Mutating a minibinder against a HEPN domain-containing protein

A tryptophan on a loop marks one end of a mostly helical site on the target, a HEPN domain-containing protein from Sulfolobaceae. All structures and outcomes here are computed predictions, with no experiment to confirm them.

Target sequence: MKTDYLYQRAKEFLLASEFNYDKEFYDLSAIAVEEALYMVLNAKLLDLGVNIPWYLDFEGLFRILSKYSTIKVNDKEIIKMLNEIRIKLGYSIPLELDKEKIRKLIDFADNFMKQIE

Starting binder: SLSKDELRAKAEELQARFRAVAQGFDDQMQAIVDSGDNSRDARIRWLELRAHKKEAIMGIVFPGKVPDNPEELEEAEAALTRNEALAAELERQ

Backbone model:
Amino acid sequence: MKTDYLYQRAKEFLLASEFNYDKEFYDLSAIAVEEALYMVLNAKLLDLGVNIPWYLDFEGLFRILSKYSTIKVNDKEIIKMLNEIRIKLGYSIPLELDKEKIRKLIDFADNFMKQIE
Amino acid sequence: SLSKDELRAKAEELQARFRAVAQGFDDQMQAIVDSGDNSRDARIRWLELRAHKKEAIMGIVFPGKVPDNPEELEEAEAALTRNEALAAELERQ
């Protein structure tokens, strides 16, 4: 099933984030964890049969998830960091993020993906 | 062997080629959005393009720096060549 592939790819990006974090490649780690979360979130919404508007940020995607599942994401700092990473990637600009914030994102993503499946 | 200035010039060339690959994926993603097709299959193809963009960026610019020795430049160019071939193949689809 095509969404099974998306879940697998998201796990690969999460592993890549951990790998790059351990090598102190923090910008690459941030890029990878954002992709992992964006992909798994979209994959879950597709499995729930949700028609996902194209122009939603992470806050919007998590809000829709909360309407169609029991999963609630209320950590506003996490959502803000993800949207900042997404915006900077749209400008193809290298990211400089605090390693502690990236660690927090990776930990959040690991826990979130366990909730998803 | 290459001088420091020659390494810098080569690194800048590689960065420009990496940006072109990323822009190519962005253009294909935007074309899907602009087509008005928001079906499940269109979303999956868009997500795959987004993942390929990320792979190109991550495989090429490490760790958010310009490669600064001949061995790193060779590895970056090999990765770039593979990403360019992938981008061309996906565009044909």

The binder's first helix meets that tryptophan, target W54, with I32 and V33, but its second helix supplies most of the interface. There, binder W46 and L47 rest against target Y38, binder R50 and K54 pair with target E34 and E35, and binder M58 and F62 cover target L28. This design is the first incumbent, and each variant is built from and compared with the incumbent of the moment.

Variant 1. R43F and W46I alter the start of the second helix. Binder R43 hydrogen-bonds to target N42 and the backbone of I52 and P53 while lying against L46, I52 and W54; binder W46 contacts target Y38 and W54. The pair comes out far behind in the prediction. F43 keeps the packing without the hydrogen bonds, I46 makes no lasting contact, and binder I32 and N38 let go of target W54. A looser hold on the loop is the likely cause, though either mutation could be responsible.

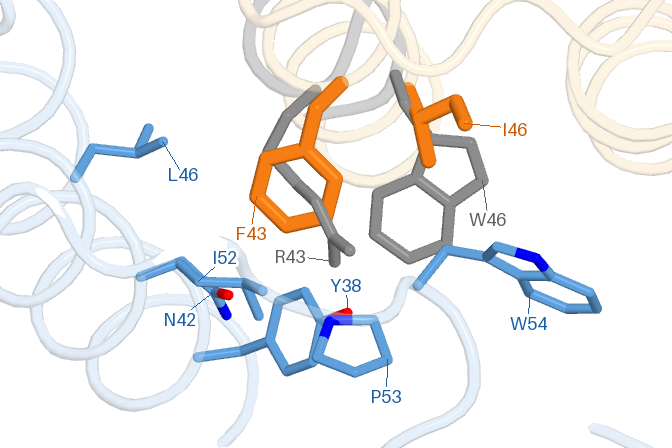
R43F and W46I near target Y38, I52 and W54, with old side chains gray, new ones orange and target residues blue. Only one of the repeated predictions is pictured each time, with dashes for its possible hydrogen bonds; the discussion ignores those that don't recur across predictions.

Variant 2. D37M changes a binder loop residue that grazes target W54, and V61L a second-helix residue that grazes target L28. Predicted binding is essentially unchanged, and the incumbent stays. The M37 backbone hydrogen-bonds to target W54, but L61 finds no regular partner and binder F62 loses target F25 and L28. The gain and losses may cancel.

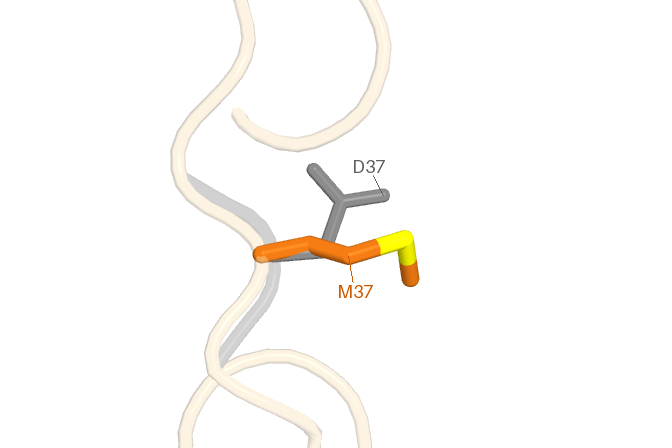
D37M, with no target residue near enough to draw.

Variant 3. R43H alone replaces the arginine that hydrogen-bonds to target N42 and the loop backbone. The mutation is predicted to improve binding, and this variant becomes the incumbent. H43 sits against target L46, I52 and W54 without those bonds. Binder I44 gains target L6 and binder W46 gains target Y55, although binder N38 loses its contacts with the loop. The shorter side chain may let the helix settle more snugly, and the arginine's hydrogen bonds appear dispensable.

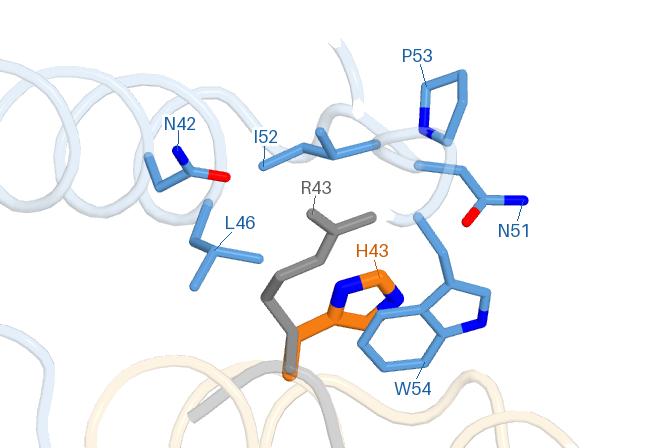
R43H among target N42, L46, I52 and W54.

Variant 4. R50V and K54N replace the two mid-helix residues that form salt bridges with target E34 and E35. R50 also leans on target Y38, and binder K54 on target I31, E35 and L89. The prediction puts this variant far behind, and the binder can no longer be placed reliably, so there are no new contacts to read. The glutamates probably need a positive partner, but the two mutations cannot be weighed separately.

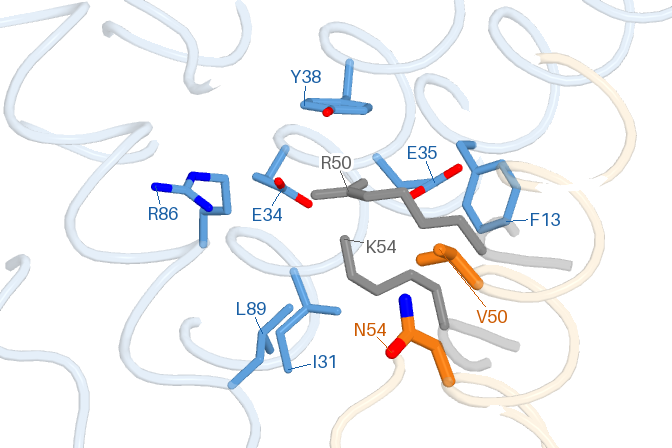
R50V and K54N overlaid on the earlier pose, near target E34, E35 and Y38.

Variant 5. F18M and Q30M both fall in the first helix, where F18 has no consistent target contact and Q30 hydrogen-bonds to target Y55. The variant is level with the incumbent in the prediction and is not kept. M30 lies against target Y55, which suggests that this tyrosine accepts a nonpolar neighbor about as readily as a polar one.

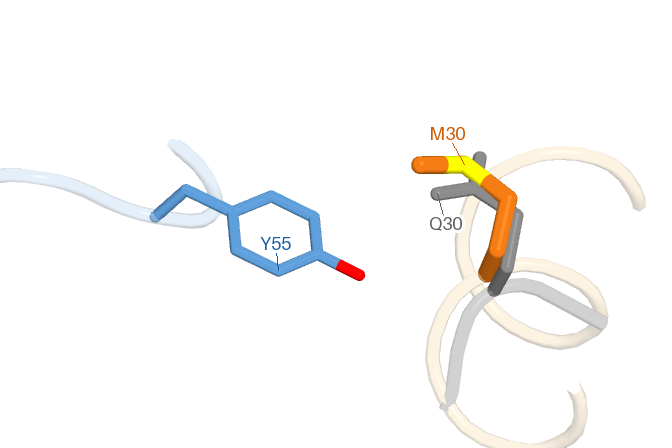
Q30M beside target Y55.

Variant 6. A51S adds a hydroxyl to a second-helix alanine that touches target F13. It makes no appreciable difference to predicted binding, so alanine stays. S51 keeps the F13 contact and hydrogen-bonds to target R9. That bond may only repay the cost of stripping water from the hydroxyl.

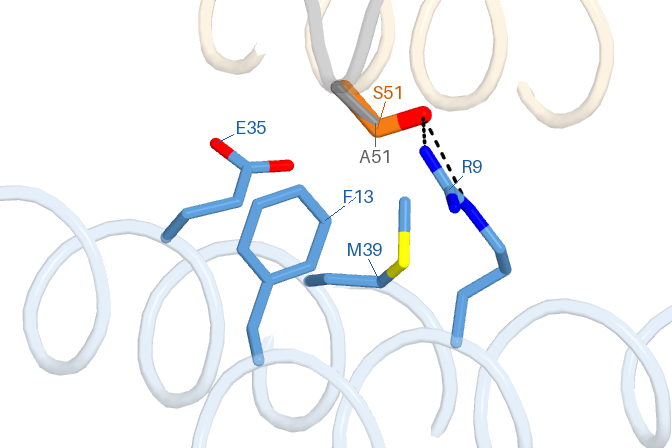
A51S with target R9, F13, E35 and M39.

Variant 7. R40D reverses a charge at the head of the second helix, where R40 forms a salt bridge with target D47 and hydrogen-bonds to target T3 and the L46 backbone. This is predicted to destabilize the complex severely. D40 only brushes target L46. Binder H43 gains a hydrogen bond to target N42 but loses L46, and binder L47 loses target L6. Aspartate is probably too short to replace the arginine's contacts, and target D47 may repel it.

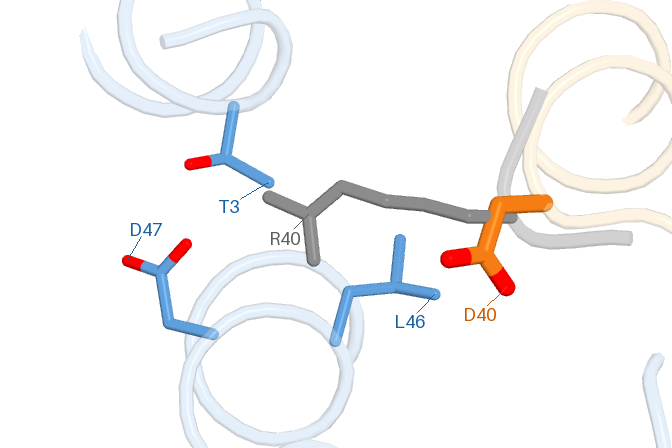
R40D near target T3, L46 and D47.

Variant 8. R19Q changes a first-helix residue that only skims target S92, while A51L enlarges the alanine against target F13. Together they are predicted to impair binding. Q19 still skims S92, and L51 reaches target R9 and M39 as well as F13. The added contacts may reflect crowding in a tight space, though R19Q could contribute to the result.

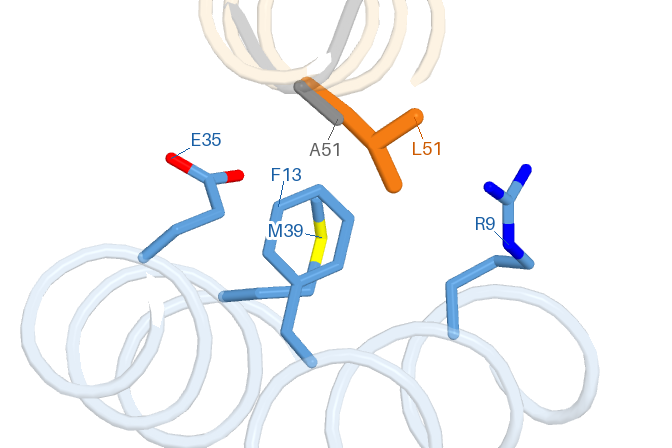
A51L among target R9, F13, E35 and M39.

Variant 9. H43K replaces the histidine lying against target L46, I52 and W54, and A51G removes the methyl group against target F13. The variant comes out ahead in the prediction, and both mutations pass into the incumbent. K43 contacts target L46 and W54 and hydrogen-bonds to the I52 backbone, while G51 makes only glancing contacts. Binder I44 picks up target T3, and binder K65 a salt bridge with target D27, though binder R40 loses its backbone hydrogen bond. Lysine's flexible stem and charged tip may suit the loop, and glycine may let the helix sit closer, but neither effect is isolated.

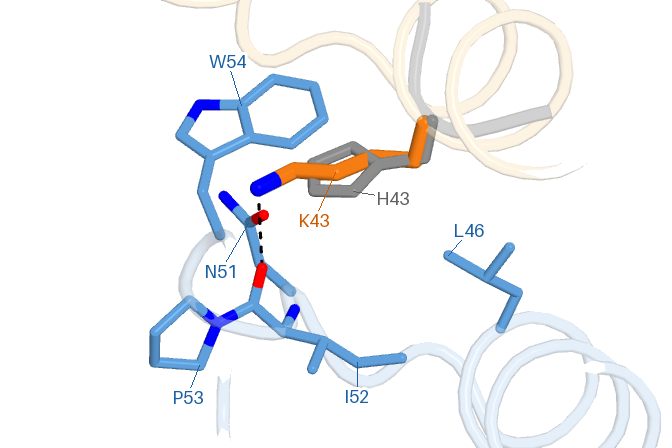
H43K beside target L46, I52 and W54.

Variant 10. R40L puts a nonpolar side chain in place of the arginine paired with target D47. In the prediction it falls behind the incumbent. L40 rests against target K2 and L46, and binder K65 slips off target F25. The new packing apparently does not make up for the salt bridge.

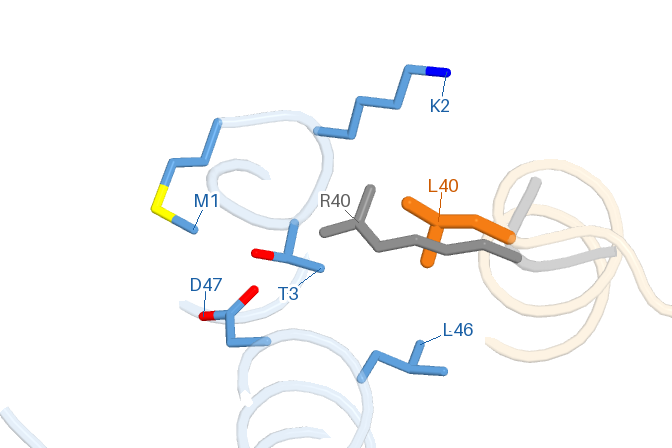
R40L with target K2, L46 and D47.

Variant 11. T81V swaps a hydroxyl for a methyl at a third-helix position with no regular target contact. The mutation is predicted to destabilize the complex. V81 has no target partner either. Binder Q30 and V33 lose target Y55, while binder R40 regains its bond to the target L46 backbone. The contacts do not explain how this position produces those shifts.

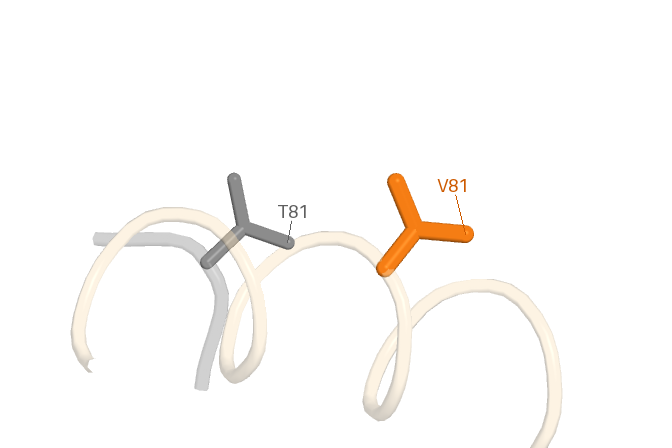
T81V with the old binder overlaid on the new pose and no target residue close enough to show.

Variant 12. R19Q is combined with K43G. R19 now has no lasting target contact, whereas K43 touches target L46 and W54 and bonds to the I52 backbone. Binding is predicted to be greatly impaired. Q19 remains unengaged and G43 scarcely reaches target W54. A few contacts appear elsewhere, but binder W46, K54 and V61 lose target Y55, I31 and L28, respectively. The gap left beside the loop is the likelier cause, perhaps along with a more flexible helix, although R19Q is never tested alone.

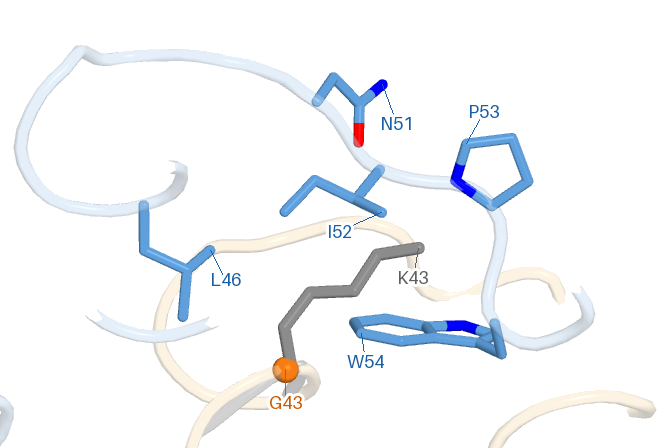
K43G near target L46, I52 and W54.

Variant 13. R40Q exchanges the arginine that bridges to target D47 for a neutral polar residue. This variant comes out behind in the prediction. Q40 hydrogen-bonds to the target L46 backbone but cannot form the salt bridge. Taken with the aspartate and leucine results, this suggests that the position needs positive charge, possibly along with arginine's reach.

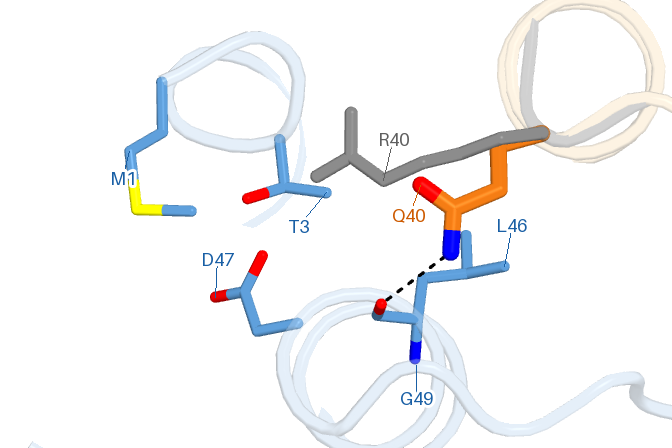
R40Q beside target T3, L46 and D47.

Variant 14. I60Q introduces an amide at a second-helix position with no persistent target contact. It is predicted to destabilize the complex strongly. Q60 does not engage the target either, yet binder F62 and K65 lose target F25 and binder K54 loses target I31, while binder M58 gains target F13. The isoleucine may support the binder's own fold and so position this end of the helix, though the interface contacts cannot establish that.

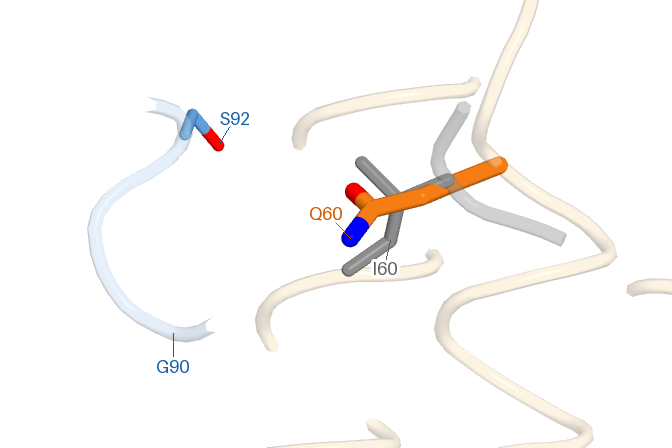
I60Q with target G90 and S92.

Variant 15. L47D replaces a second-helix leucine nestled against target L6, Y38 and N42, and E72I a third-helix glutamate paired with target K23. The variant lands far behind in the prediction, with no dependable placement on the target. Burying a carboxylate in a largely nonpolar patch is probably costly, and the loss of the K23 pairing may add to the damage.

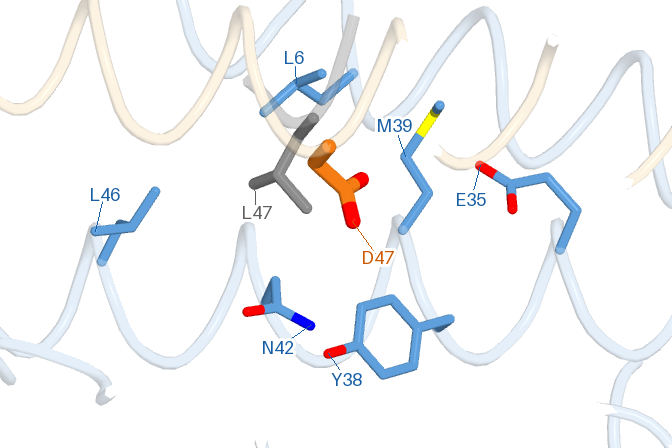
L47D overlaid on the earlier pose, near target L6, Y38 and N42.

Variant 16. G51R puts a long, charged side chain where glycine lightly brushes target R9, F13, E35 and M39. The change is predicted to impair binding sharply. R51 presses against target R9, F13 and M39, bringing two positive charges together. Binder E55 loses its salt bridge with R9, and binder I44 and L47 lose target T3 and L6, respectively. Repulsion and crowding are both plausible, the latter in keeping with the tolerated serine and the disfavored leucine variant.

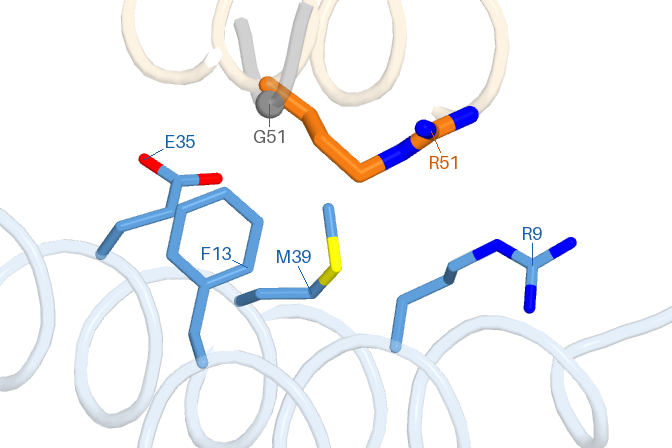
G51R among target R9, F13, E35 and M39.

The best design is variant 9, which differs from the start by R43K and A51G. It comes out far ahead of the starting binder in the prediction, and its interface is modelled with confidence.

Final binder: SLSKDELRAKAEELQARFRAVAQGFDDQMQAIVDSGDNSRDAKIRWLELRGHKKEAIMGIVFPGKVPDNPEELEEAEAALTRNEALAAELERQ

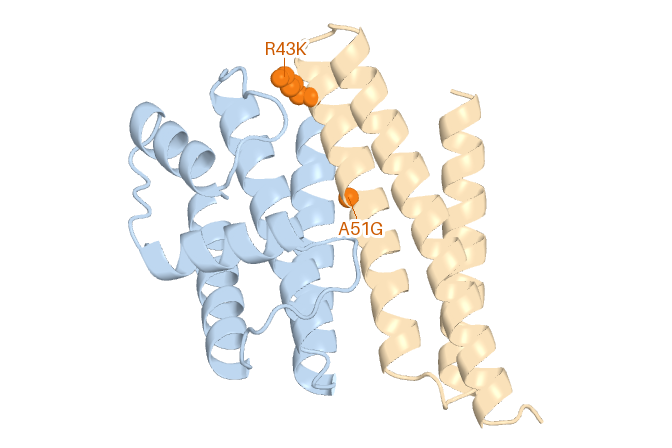
The final complex, with the target pale blue, the binder pale orange and the side chains that differ from the start as orange spheres.

The predictions favor a binder that lays one helix along the site, with nonpolar contacts at both ends. Binder I32, V33 and W46 gather around target W54, binder I44 and L47 cover target L6, and binder M58, V61 and F62 meet the patch around target L28. At binder position 43, they favor a side chain that fits against the target loop and has a polar end: histidine, or lysine together with G51. Position 51 appears to need a small residue, such as glycine, alanine or serine.

They also favor matched charges, with binder R40 facing target D47 and binder R50 and K54 facing target E34 and E35. Binder D41, E55, K65 and E72 add modelled salt bridges whose separate value is untested. The changes to avoid are removing the positive charge at position 40 or from the 50 and 54 pair, putting bulk or positive charge beside target R9, and probably placing glycine at 43 or an acid at 47. Binder I60 and T81 are best retained too, even though neither holds the target directly.